# Reshaping a minibinder for a bacterial nucleotidyl transferase domain

The target is a bacterial polymerase nucleotidyl transferase domain-containing protein.

Target sequence: MTKIEIITYLKNKKDEFYKKYGITALGLYGSYARDEATSNSDVDIFYERDKNFELQSGLDFLNIGEKLADELKVSKVDFVSLDYMNPIVKHYAKKDFIYV

Starting binder: GKEEKKVLKELKKKMEKAQKKLKKLWKENKDPEIVKPLSQGIEALEIAGYINSLDEWEKAVKKLEKYLKGVSPEAEKIVKQVKKSVKKAKKKLQ

The predicted pose of the binder on its target:
């Protein structure tokens, strides 16, 4: 799975994620965004969520990373909230951010 | 029922305590390999507030354990406390 294929996939998911989960921002970072990924690299996906959005299923939300890994045919997706990304880590990760 | 709602409410309070402990570890660390799983755990405990059955809580706890396995002794201790709380909650409803 290439960087462009992941970005295209996420762009196609954006509307569903907003309507179903209240996800208001979505993007790629990490080794795939830097064109440094190997076959063993995790796909690092960041998101923001409307905290006032009432989720119908918390478990479904918690399973998003695994569902994305299955659909993208990669071993692991890290689905990480920008709200809870450590400020020091976020400072360095922002260099890689590709919003969809 | 009424008793299940009361037990779930008490469980949510214990999860908020666990989340605060993870946030403390999160603030004390700079290593991306440690803070990323801590961030996932913190969000997981917040999202767990939308879980309305103990069976779904058990599944959510397995995900929390998977996130935090090997992160630190303190994080694993917090996972143990969360697992124990869910187990006690399930026992109360038996």

All structures and binding outcomes here are computed predictions, and none has been measured.

## Around the target's Tyr84

Round 1 swaps Trp26→Gln in the binder's helix 1, a change predicted to be neutral for affinity. The indole lies across the target's Tyr84, Met85, Asn86 and Pro87. Glutamine covers only Asn86 but keeps the hydrogen bonds to Tyr84's backbone and to Asn86, so the ring seems dispensable. The starting design remains the template, the best so far.

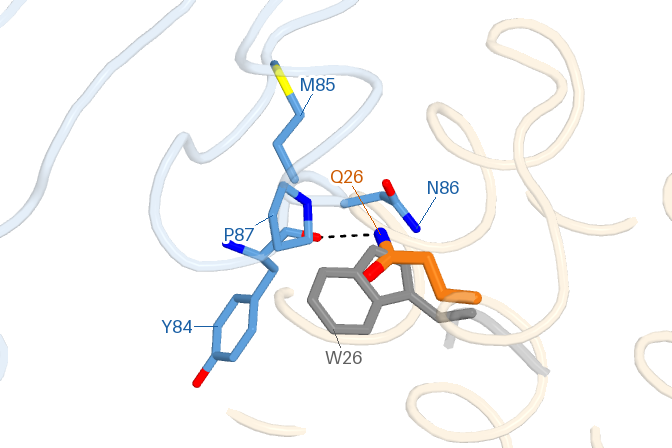
Trp26→Gln beside the target's Tyr84 to Pro87, with the old side chain gray, the new one orange and target residues blue. The close-ups each come from a single predicted structure, whose polar contacts are dashed; the text counts only contacts that most of the models share.

In round 2, Glu46→Tyr in helix 2 should make binding weaker. Glutamate forms salt bridges with the target's Arg49 and Lys51 and hydrogen-bonds to Tyr84. Tyrosine only grazes them, probably because a bulky neutral ring suits this basic patch poorly. Glu46 stays.

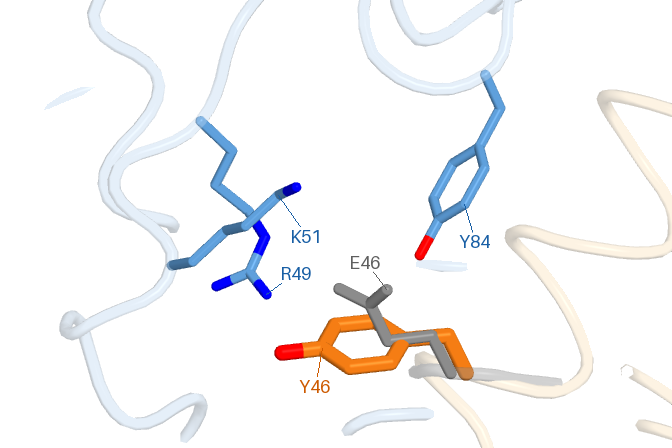
Glu46→Tyr with the target's Arg49, Lys51 and Tyr84.

## The Leu62 surface and the binder's loop

Round 3 combines Lys30→Arg in the loop after helix 1, Ile47→Val in helix 2 and Tyr67→Trp in helix 3. The complex is predicted to bind more tightly and becomes the template. Arg30 meets the target's Ile88 as lysine did. The smaller Val47 keeps Leu55, Gly58 and Leu62 but gives up Arg49 and Phe61. Trp67 rests against Leu62, which tyrosine hardly reached, and the binder's Ala44 joins it. Better coverage of that leucine may help, though no swap can be credited alone.

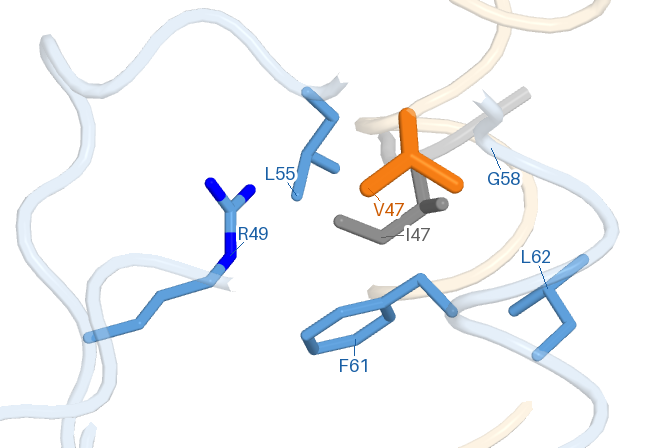
Ile47→Val with the target's Arg49, Leu55, Gly58, Phe61 and Leu62.

Round 4, Lys27→Arg in the same loop, is predicted to leave the binder about as good as the template. Both residues are positive and neither makes lasting contact with the target. The swap is not kept.

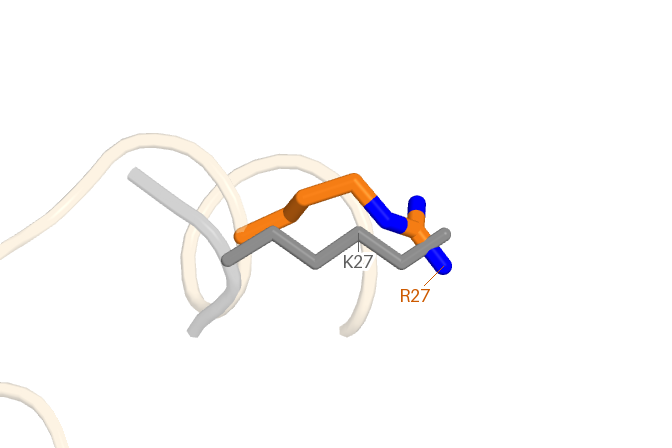
Lys27→Arg, with no target residue near enough to draw.

Round 5's Arg30→Ser is computed to be affinity-neutral. Serine still touches the target's Ile88, suggesting that this loop position needs neither length nor charge. The template keeps arginine.

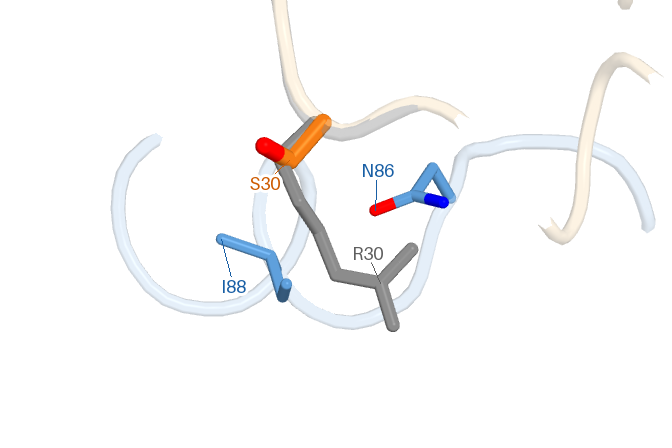
Arg30→Ser with the target's Asn86 and Ile88.

## Along helix 2

Round 6 introduces Glu46→Gln, which is expected to weaken binding. The amide preserves the hydrogen bond to the target's Tyr84 but loses the salt bridges to Arg49 and Lys51, along with the packing against Lys51 and Tyr84. Since the size hardly changes, charge is the likely difference. Glutamate is retained.

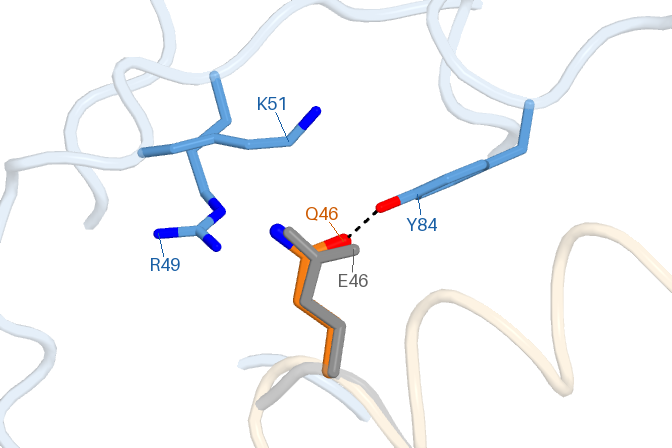
Glu46→Gln with the target's Arg49, Lys51 and Tyr84.

With Tyr50→Ala in round 7, the modelled complex binds more tightly than the template, and replaces it. Tyrosine leaned on the target's Glu54 and Leu55 and made a backbone hydrogen bond with Gly58, whereas alanine has no persistent contact. However, the binder's Glu56 now hydrogen-bonds to the backbone of Gly58 and Leu59. Removing the ring from helix 2 may let helix 3 settle against that stretch.

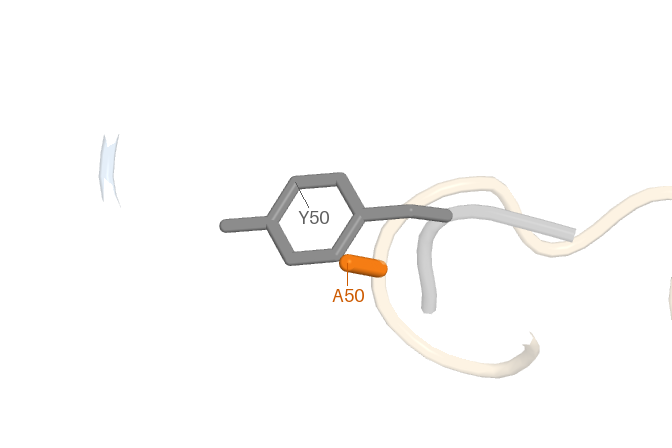
Tyr50→Ala, with the old binder overlaid on the new pose and no target residue near enough to draw.

Round 8 makes Lys23→Glu in helix 1, plus Ser39→Arg and Glu46→Asn in helix 2, and is predicted to give a far poorer binder. Glu23 largely withdraws from the target's Tyr84, against which lysine lay. Arg39 abandons serine's hydrogen bond to the Tyr84 backbone for a salt bridge with Asp78. Asn46 hydrogen-bonds to Arg49 and Tyr84 but loses Lys51, and the binder's Trp26 loses its hydrogen bonds. The grip around Tyr84 seems to loosen, though blame cannot be apportioned. All are discarded.

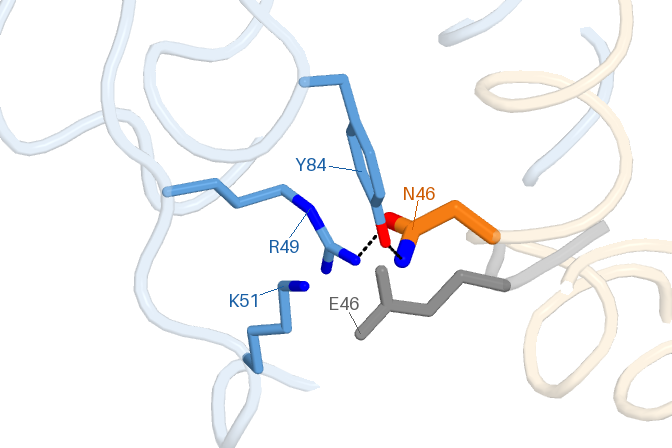
Glu46→Asn with the target's Arg49, Lys51 and Tyr84.

Round 9, Ser39→Ala alone, is predicted to reduce affinity. Alanine still sits against the target's Tyr84 but has no hydroxyl to offer its backbone. That missing bond is the simplest explanation, although the binder's Glu56 also loses its bonds to Gly58 and Leu59. Serine stays.

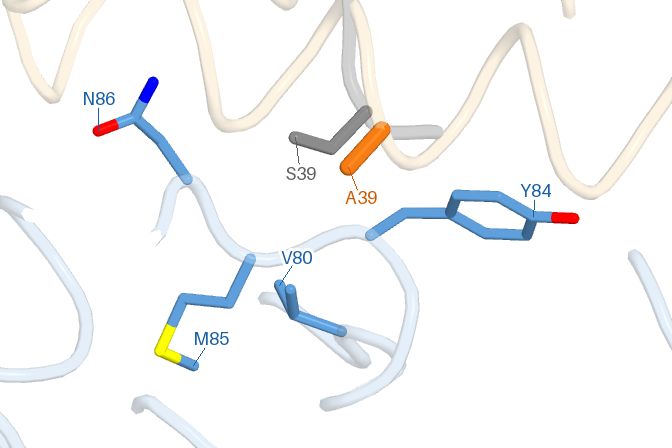
Ser39→Ala with the target's Val80, Tyr84, Met85 and Asn86.

## The rim from Tyr84 to Ile88

Round 10 puts Asn29→Ile in the loop, which should weaken binding. Both residues only brush the target's Asn86, so local contacts explain little. Farther off, the binder's Glu56 again loses its bonds to the target backbone. The template is unchanged.

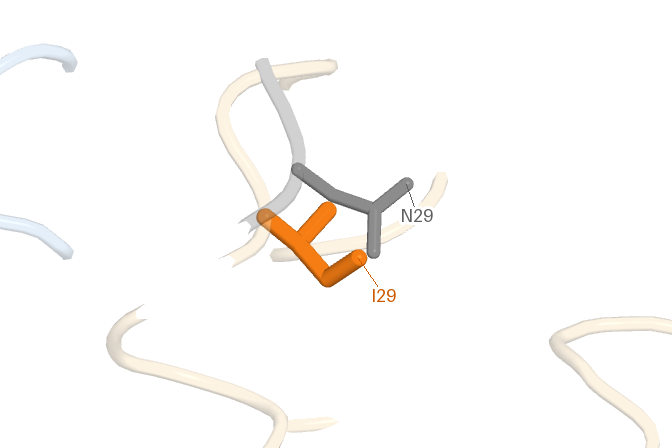
Asn29→Ile, with no target residue near enough to draw.

Round 11 combines Gln19→Ile in helix 1 with Gln40→Ile and Glu46→Asp in helix 2. The predicted complex binds far less tightly, and none is kept. The glutamines were marginal, position 19 near the target's Tyr84 and position 40 near Asp78 and Phe79, and the isoleucines gain nothing. Asp46 bridges Arg49 and Lys51 and still hydrogen-bonds to Tyr84, while the binder's Trp67 leaves Leu62. The cause is unresolved, but those salt bridges alone do not rescue the design.

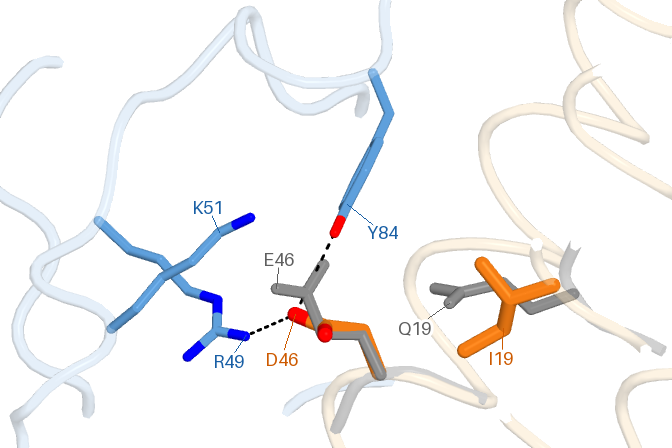
Glu46→Asp and Gln19→Ile with the target's Arg49, Lys51 and Tyr84.

Round 12, Lys23→Leu in helix 1, is predicted to leave a poorer binder. Both side chains lie against the target's Tyr84, so the contacts give no clear reason. Lysine's flexible chain and charged tip may suit this edge better, and it stays.

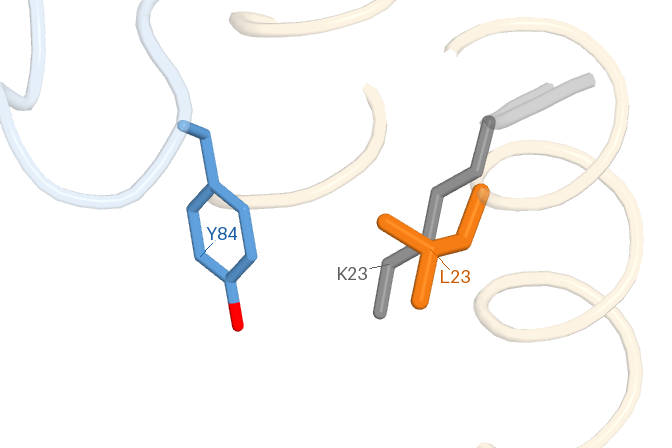
Lys23→Leu with the target's Tyr84.

Round 13 revisits Trp26→Gln, and on this template it is computed to enhance affinity, so it is carried forward. Glutamine again sheds the ring's broad coverage while keeping the hydrogen bonds to the target's Tyr84 and Asn86. This time the backbone of the binder's Lys27 also bonds to Asn86, and Pro32 regains the target's Val89. The contrast with round 1 suggests that the benefit depends on the intervening swaps.

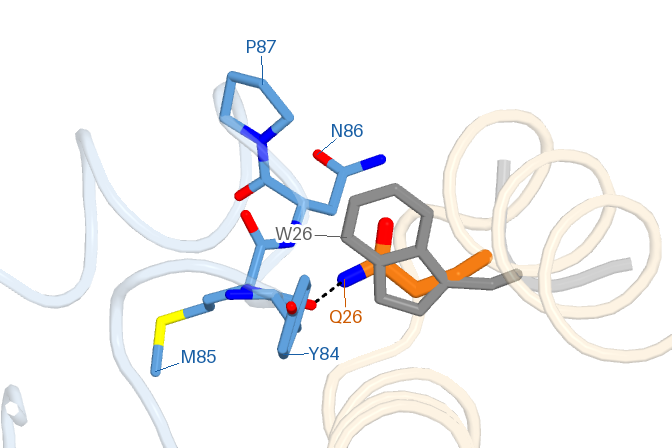
Trp26→Gln with the target's Tyr84, Met85, Asn86 and Pro87.

Round 14 repeats Asn29→Ile, which should now make binding much weaker. Either residue hydrogen-bonds through its backbone to the target's Asn86, but with isoleucine the binder's Gln26 no longer nestles against Asn86. Asparagine adopts turn conformations that branched isoleucine resists, so a disturbed loop could explain both rounds. Asn29 stays.

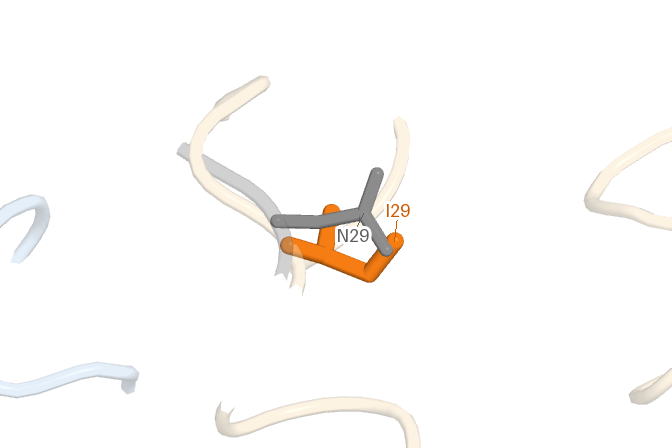
Asn29→Ile, with no target residue close enough to show.

In round 15, the Glu28→Asn complex is predicted to bind more tightly and becomes the template. Glutamate at this loop position had no regular contact, and asparagine only skims the target's Asn86 and Ile88. Elsewhere, the binder's Val47 recovers Leu62 and its Lys66 pairs again with the target's Glu66, while the Lys27 and Pro32 contacts lapse. The effect is probably indirect, perhaps through loop shape.

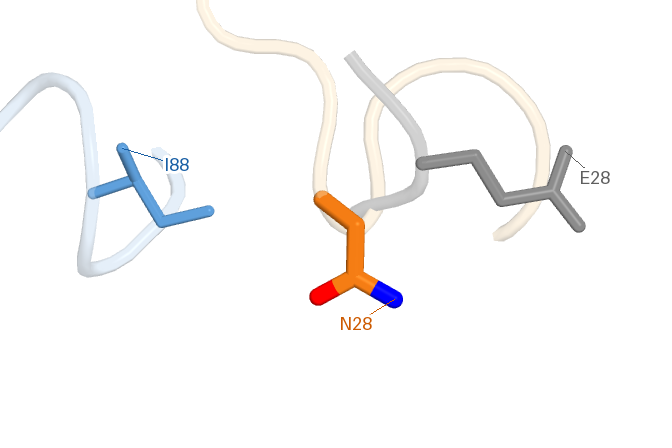
Glu28→Asn with the target's Ile88.

Round 16, Ile42→Leu in helix 2, is predicted to give a poorer binder and is dropped. Both isomers press against the target's Tyr84, but the binder's Val47 loses Leu62 and Glu56 loses its packing against Gly58. The shifted branch may alter how the helices sit.

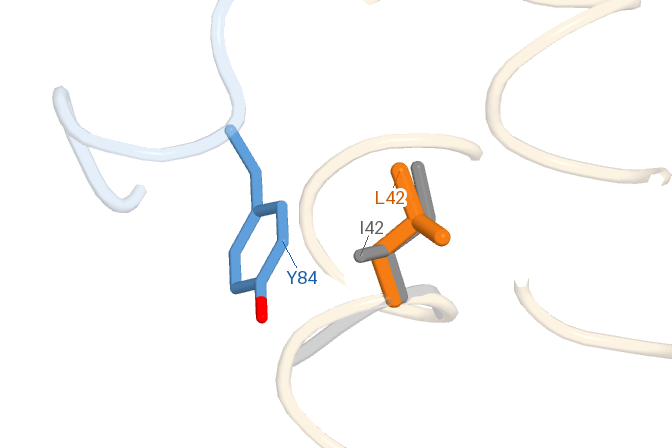
Ile42→Leu with the target's Tyr84.

## The whole interface

The best design comes from round 15 and is predicted to bind far better than the start, with a confidently modelled interface. It carries Trp26→Gln, Glu28→Asn, Lys30→Arg, Ile47→Val, Tyr50→Ala and Tyr67→Trp.

Final binder: GKEEKKVLKELKKKMEKAQKKLKKLQKNNRDPEIVKPLSQGIEALEVAGAINSLDEWEKAVKKLEKWLKGVSPEAEKIVKQVKKSVKKAKKKLQ

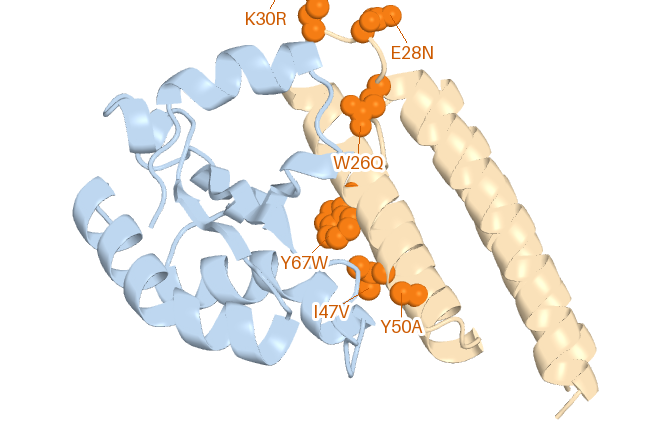
The final complex, with the target pale blue, the binder pale orange and side chains that differ from the start as orange spheres.

The predictions favor a binder that surrounds the target's Tyr84 and bonds to the nearby backbone. That means lysine at binder position 23, glutamine at 26, a small hydroxyl at 39, isoleucine at 42 and glutamate at 46. Glu46 fares better than tyrosine or glutamine, although its salt bridges come and go and are absent from the final model. The loop prefers asparagine at 28 and 29, while 27 and 30 tolerate the swaps tried.

On the target's nonpolar surface from Leu55 to Leu62, the favored design places Ala44, Val47 and Trp67, with a small residue at 50 and Glu56 bonding to the target backbone. Salt bridges, untested individually, link the binder's Lys36 to Asp44 and Asp78, Glu43 to Arg49, and Lys63 and Lys66 to Glu66.

The predictions argue against losing the hydroxyl at 39, neutralizing 46, restoring the ring at 50, or placing isoleucine at 29 or leucine at 23 or 42.